Designing a nanobody against Herbaspirillum YoeB

A glutamate set among leucines and valines marks this site on YoeB, a putative mRNA interferase from Herbaspirillum. The binder is a 124-residue nanobody, numbered sequentially rather than by an antibody scheme. All structures and outcomes here are computed, so every statement about binding is a prediction from a modeled interface, not a measurement.

Target: MKLLMTPMAQEDFAFWRRQDGELARRIARLLRRLRDGDSLPAQQVSALPLRLQGLSSVRLNAEHRLVFERLRGRIVVHQCRFHY

Starting binder: QVQLQESGGGLVQAGGSLRLSCAASGRTSSIDKIGWFRQAPGKEREFVATVYPFFNETVYADFVKGRFTLSRDNAKNMVYLQMNSLKPEDTAVYYCGALAVVIRGGRPGLYAYWGQGTQVTVSS

Here is the predicted structure of the unmutated complex.
């Protein structure tokens, strides 16, 4: 899988690398799993409303989500800070 | 913060071609993804083709099978869908859709924008 991060996703990840190294490492592991095509527990992944069709989210904690999509052999990460 | 306006729809015979246009305006530099969806009567809106501007990546739905080509003119903020070898099954309202980052209250968020749609009708 080809993994791509939008500018916002890159800024979010950089924020975590500066402010919470443990969360940043958790996000890095999650990104690797997505790129490698590893399954994620269904309870951790939510399909987003129709208005954001094609996107999924993974819960990072109470306040934060990683938002991504799979499309034709690509993983595109749009966000990994804040709630959508 | 982003406005989308489609044009180019119409009536065409099977095997014919149409070119759809989507004019994007507003804060277009914040667009992460822009492309085309379609909705036939009684069906859900479905993905047709999209581009990710920051990556210059274009992706097509499986049913397109080389018949449609998405292109863009960044200077004019235009996205085009060239549709060739049209079939009656392609009859639908075609929507331009975009995902963009919008800052509200100092906080970035991801938002979807849609045009009003343009009708494509392919007669047998």

That glutamate, the target's Glu69, starts out paired with the binder's Lys33 and Tyr52. The binder's CDR2 lies across the target's strands, while CDR3 reaches Met8 in a helix and Leu52 and Phe82 in loops. Each step mutates the current lead, initially the starting binder.

The first step, T58S with R107E, is a predicted regression from the current lead. In CDR2, position 58 loses a glancing contact with the target's Arg74. In CDR3, Arg107 rests against the target's Phe82, whereas glutamate only grazes Phe82 and His83. Losing that packing may matter, but the mutations are not tested separately.

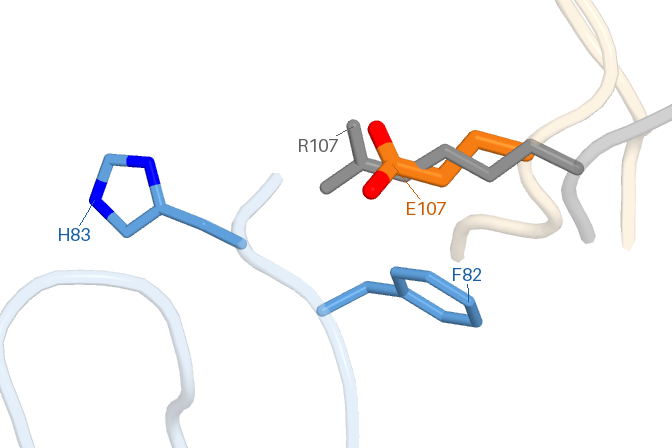
R107E beside Phe82 and His83, with the old side chain gray, the new one orange and target residues blue. Only one of the repeated predictions is pictured each time, with dashes for its possible hydrogen bonds; the text goes by what most predictions agree on, which may be fewer bonds.

With E57L, the modeled grip neither tightens nor loosens. This CDR2 position trades salt bridges to the target's Lys2 and Arg74 for packing against Arg74. Elsewhere, contacts form at the target's Leu52 and lapse at Leu71. The salt bridges appear replaceable, and the lead is unchanged.

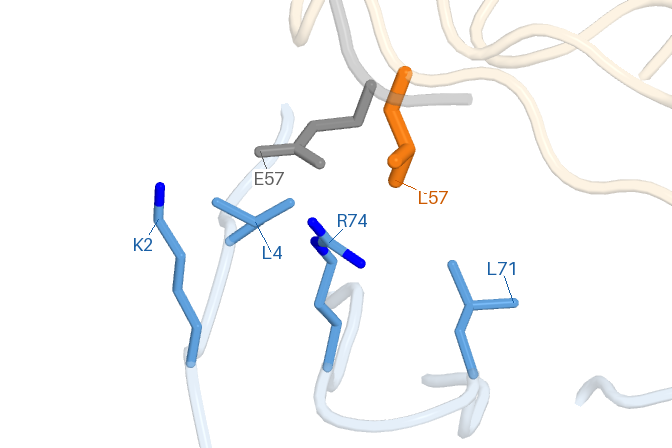
E57L with the target's Lys2, Leu4, Leu71 and Arg74.

Next comes L99E, which badly hurts predicted binding. The binder's Leu99, in CDR3, lies against the target's Leu55; glutamate finds no steady partner, and the pose shifts. A charge is probably costly against this hydrocarbon surface.

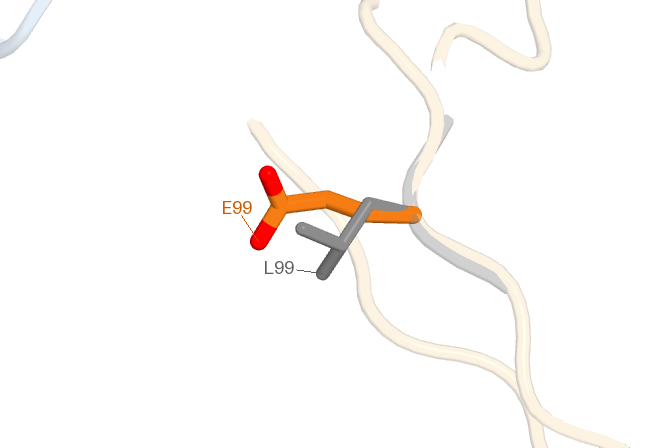
L99E, with the old binder laid onto the new pose and no target residue close enough to draw.

V59T leaves a weaker binder in the model. Val59 in CDR2 nestles against the target's Leu71, Arg72 and Arg74. Threonine is similar in size but polar, and exchanges that packing for a hydrogen bond to Arg74, apparently a poor trade.

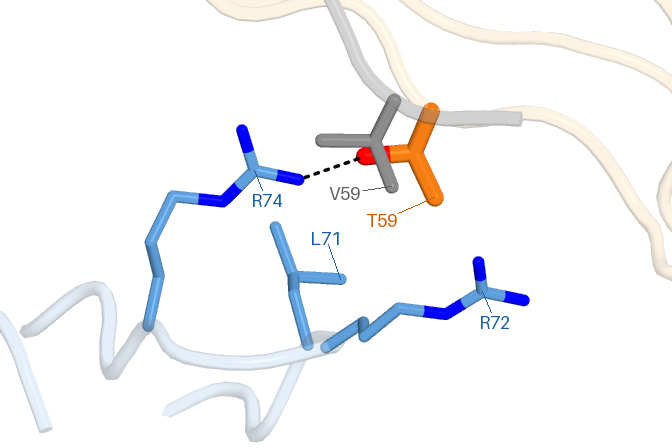
V59T with the target's Leu71, Arg72 and Arg74.

Once Y52R and F54Y are made in CDR2, the predicted interaction is severely undermined. The binder's Tyr52 had hydrogen-bonded to the target's Glu69 and covered Val76, while Phe54 leaned on the target's Pro7. The variant has no reliable pose, so its contacts cannot be read.

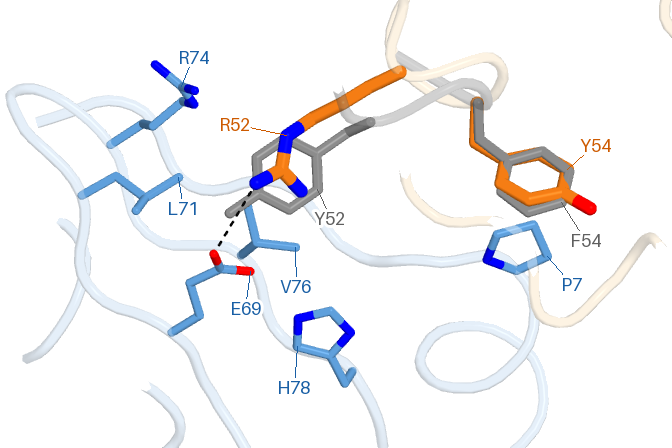
Y52R and F54Y with the target's Pro7, Glu69, Leu71, Arg74, Val76 and His78.

The computed effect of V59D with L110Y is strongly unfavorable. One puts a charge at the valine facing the target's Leu71; the other enlarges a CDR3 leucine that touches the target's His78. The binder cannot be placed with confidence, and either mutation could be responsible.

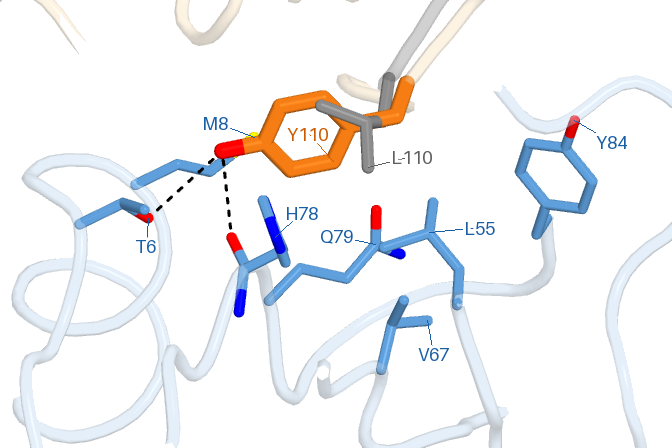
L110Y with target residues including Met8, Val67 and His78.

V59D with P108L is a large predicted regression. The binder's Asp59 keeps the target's Leu71 but forms no salt bridge with Arg72 or Arg74. In CDR3, Pro108 touches the target's Met8 and Phe82, while leucine retains only Met8. Both positions lose packing, so the blame stays undivided.

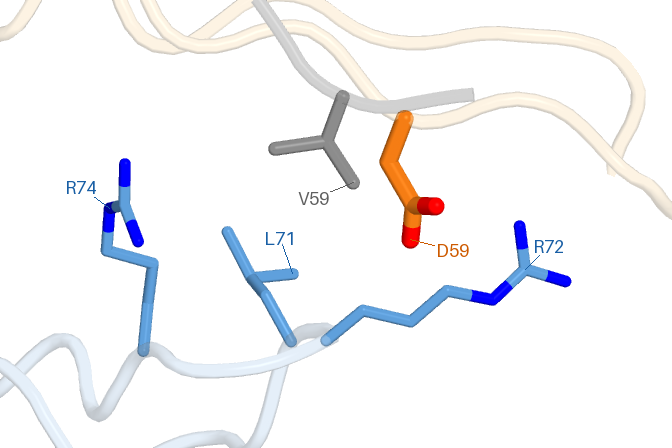
V59D with the target's Leu71, Arg72 and Arg74.

With D32L and P108L, the modeled grip loosens sharply. In CDR1, Asp32 sits against the target's Thr6, whereas leucine merely brushes His78. The binder's Leu108 again misses the target's Phe82, and Arg107 loses it too. Proline's rigid ring may hold this loop in place, though P108L never appears alone.

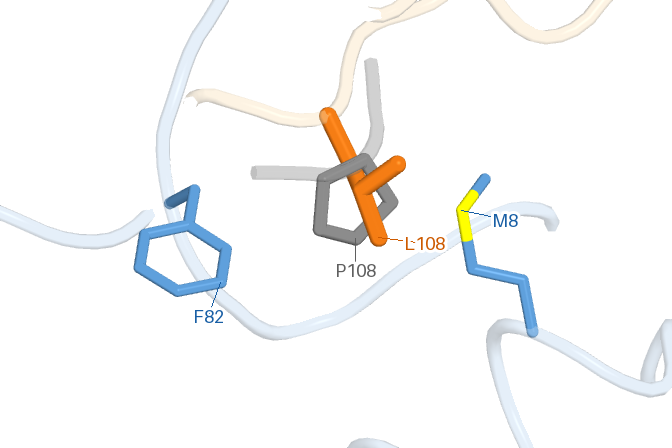
P108L with the target's Met8 and Phe82.

Now consider F54M, which hurts predicted binding. Methionine keeps the target's Pro7 and adds Thr6, but the binder's Asp32 loses Thr6 and Val59 slips off both arginines. A flat ring may seat CDR2 better than a flexible chain does.

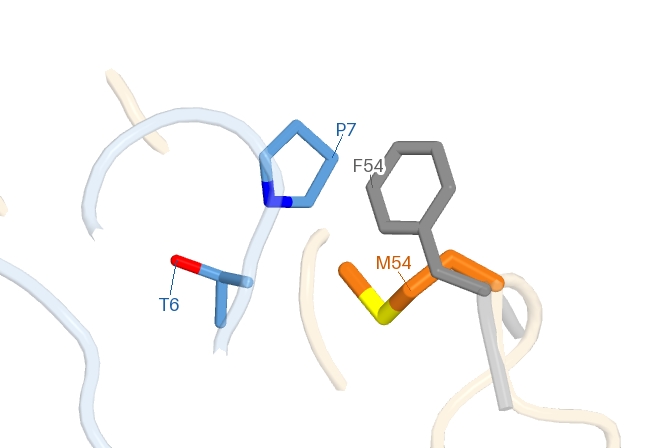
F54M with the target's Thr6 and Pro7.

Y52R with P108D leaves a far weaker predicted binder, with no dependable pose. Charges replace the tyrosine over the target's Glu69 and Val76 and the proline against Met8 and Phe82. Arginine might seem a natural partner for Glu69, yet neither variant carrying it settles on the target.

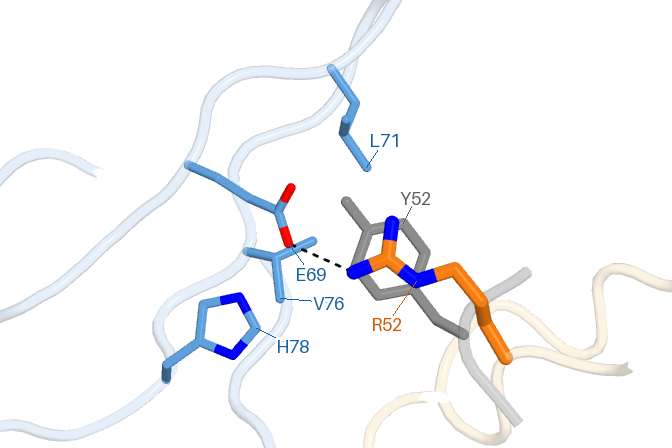
Y52R with the target's Glu69, Leu71, Val76 and His78.

Once D32H and E57L are made, the computed interaction is strengthened, and both are carried forward. Where the binder's Asp32 touched only the target's Thr6, histidine also packs against Met8 and His78 and hydrogen-bonds to the latter. The binder's Leu57 again lies along the target's Arg74. Since E57L alone was neutral, the gain points to His32, whose polar ring seems to supply both surface and a hydrogen bond.

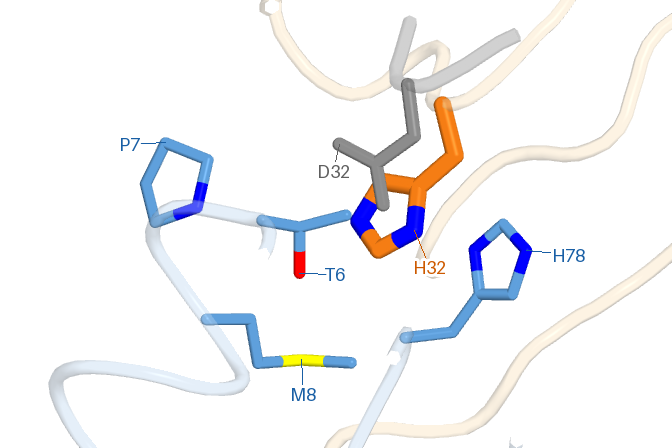
D32H with the target's Thr6, Pro7, Met8 and His78.

The predicted effect of P53V with A112D is favorable, and both join the current lead. Position 53 in CDR2 has no steady target contact before or after. In CDR3, Ala112 by now only skims the target's Leu50 and Gln53; aspartate packs against Leu50 and Leu52 and hydrogen-bonds to the backbone of Arg51 and Leu52. A carboxylate suits a loop's exposed amides and is the likelier contributor, although Val53 could act indirectly.

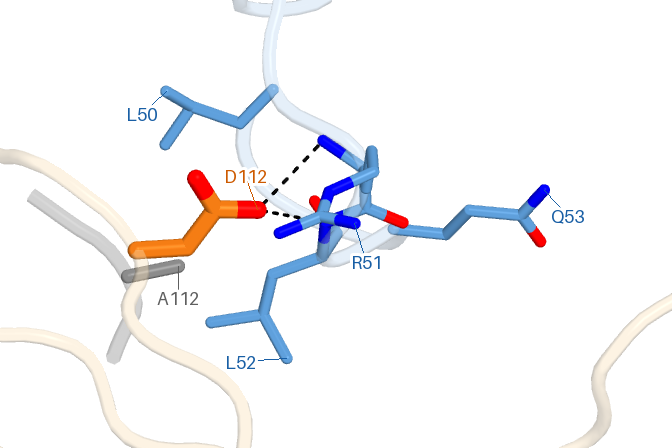
A112D with the target's Leu50, Arg51, Leu52 and Gln53.

Y111D is a predicted improvement on the current lead and is kept. Both side chains at this CDR3 position only graze the target's Leu50, while the binder's Pro108 loses the target's Met8 and Leu110 loses His78. The contacts do not explain the gain.

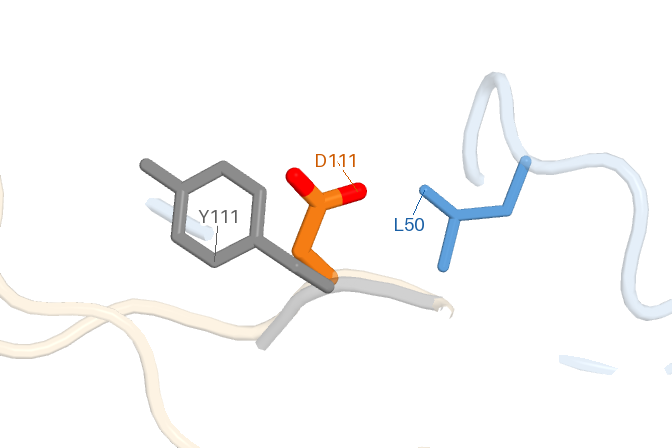
Y111D with the target's Leu50.

With G109D, the modeled grip loosens. Gly109 in CDR3 passes lightly by the target's Gln79, His83 and Tyr84. Aspartate adds a salt bridge to Arg65 and packing on Tyr84, but the binder's Leu110 comes away from the target's Met8. The loop may need glycine's backbone freedom more than new contacts.

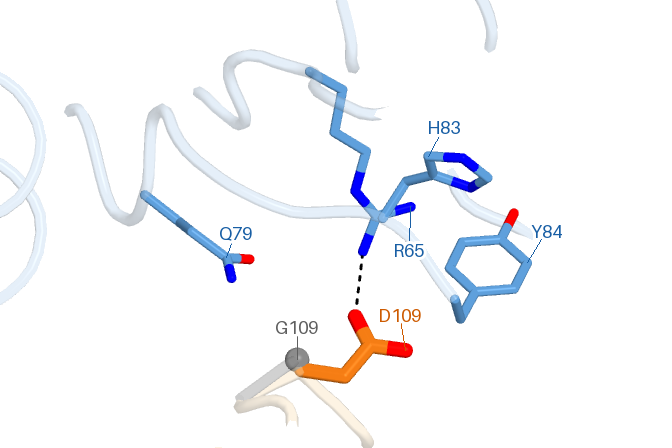
G109D with the target's Arg65, Gln79, His83 and Tyr84.

Next, R107K with D112T hurts predicted binding. Lysine preserves Arg107's contacts, which now include a salt bridge to the target's Glu63 as well as packing on Phe82. Threonine keeps the backbone bond to the target's Arg51 but loses Leu50 and Leu52. That makes position 112 the likelier cause, and a new salt bridge from the binder's Asp111 to Arg51 does not rescue the design.

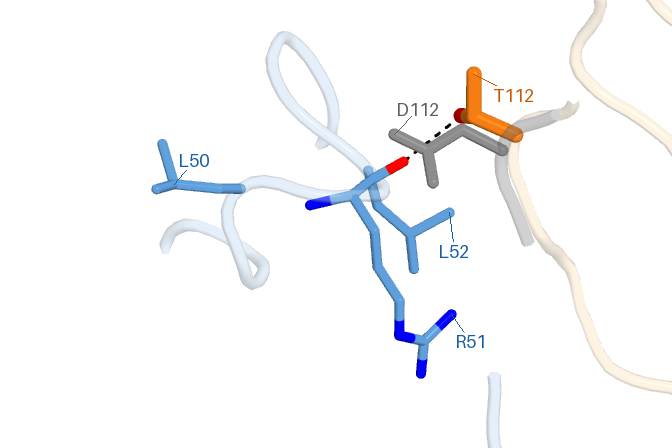
D112T with the target's Leu50, Arg51 and Leu52.

F55G with G109S leaves a much weaker binder in the model. Phe55 in CDR2 spans the target's Leu4, Met5, Thr6 and Val76, while glycine hardly reaches Leu4. The binder's Ser109 makes the same faint contacts as glycine. The missing ring is the obvious suspect, though serine could also strain CDR3.

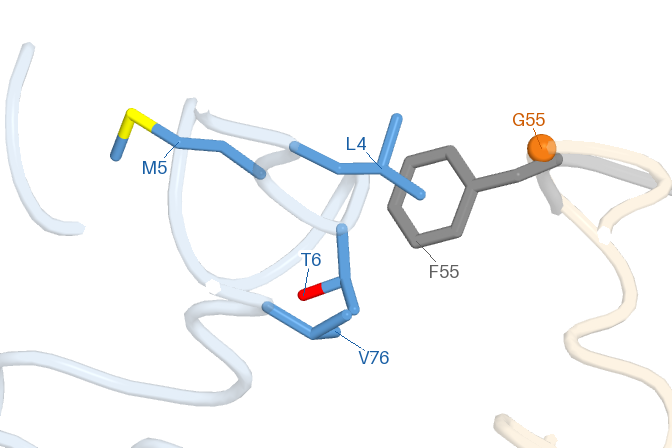
F55G with the target's Leu4, Met5, Thr6 and Val76.

Once F55L and V59W are made, the predicted interaction is badly undermined. Leucine retains Phe55's partners except the target's Met5. Tryptophan reaches the target's Leu71, Arg72 and Arg74, where Val59 now only brushes Leu71, but the binder's His32 loses the target's His78. A smaller anchor, a bulkier neighbor or both may unseat the binder.

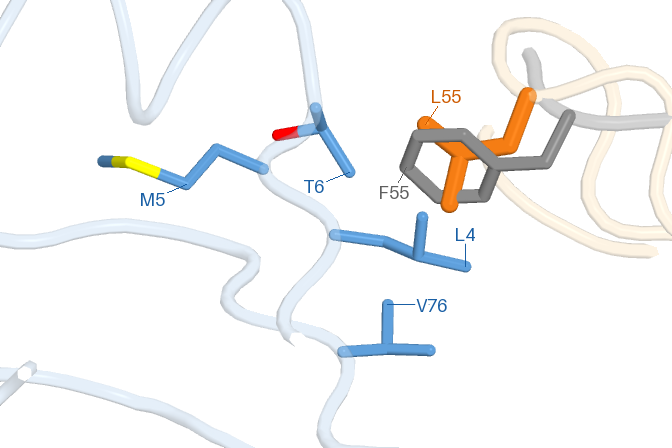
F55L with the target's Leu4, Met5, Thr6 and Val76.

The computed effect of D111A with D112S is unfavorable. Position 111 still just skims the target's Leu50. Serine gives up Asp112's packing and backbone bonds for a hydrogen bond to the target's Gln53, and the binder's Lys33 and Leu99 lose the target's Leu52. This fits a role for Asp112 in holding that loop, but removing Asp111 may also count.

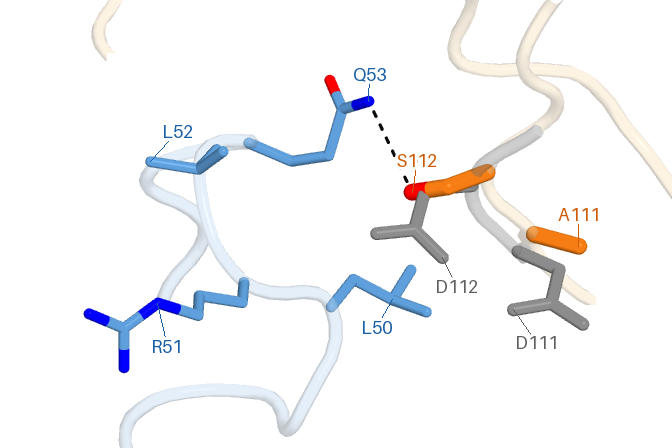
D111A and D112S with the target's Leu50, Arg51, Leu52 and Gln53.

L110N is a large predicted regression from the current lead. The binder's Leu110 by now packs against the target's Met8 and Val67. Asparagine hydrogen-bonds to Gln79 instead, and the binder's His32 loses both Met8 and its hydrogen bond to His78. Polar contacts seem unable to replace this hydrophobic fit.

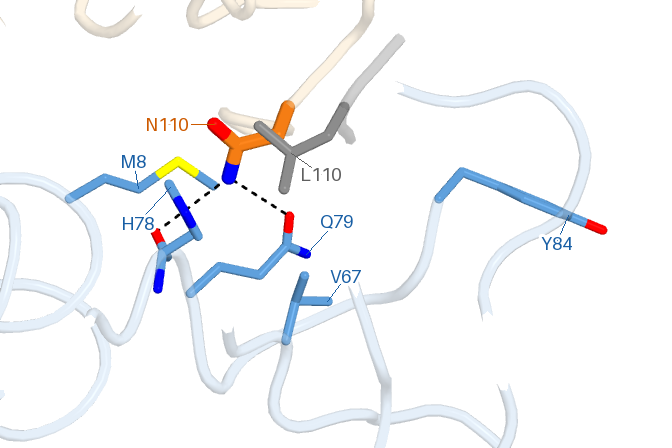
L110N with the target's Met8, Val67, His78, Gln79 and Tyr84.

The best design overall carries D32H, P53V, E57L, Y111D and A112D. It has a confidently modeled interface and is predicted to bind far better than the start.

Final binder: QVQLQESGGGLVQAGGSLRLSCAASGRTSSIHKIGWFRQAPGKEREFVATVYVFFNLTVYADFVKGRFTLSRDNAKNMVYLQMNSLKPEDTAVYYCGALAVVIRGGRPGLDDYWGQGTQVTVSS

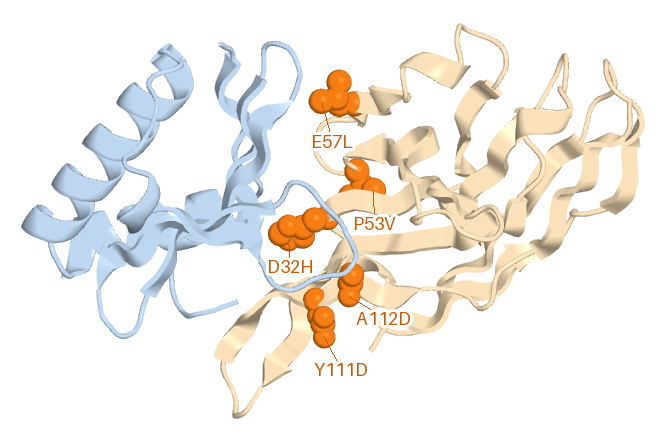
The final complex, with the target pale blue, the binder pale orange and side chains that differ from the start as orange spheres.

Against this target, the predictions favor a hydrophobic center with a few well-placed polar groups. The binder's Leu99 covers the target's Leu52 and Leu55, and Leu110 covers Met8 and Val67. Rings suit the neighboring surface: Phe54 on the target's Pro7, Phe55 across Leu4 to Thr6, and Tyr52 over Val76, joining Lys33 in engaging the target's Glu69. Histidine is favored at binder position 32, facing the target's His78. In CDR3, the predictions favor aspartate at 112 against the backbone of the target's Arg51 and Leu52, aspartate at 111 for unclear reasons, and keeping Arg107, Pro108 and Gly109 near the target's Phe82. The evidence for 52, 55, 107, 108 and 112 comes only from paired mutations.

The predictions disfavor a charge at binder position 99, a polar residue at 110 and every tested replacement of Val59. Above all, they warn against trading hydrophobic packing for a new hydrogen bond or salt bridge, as V59T, G109D and L110N each do.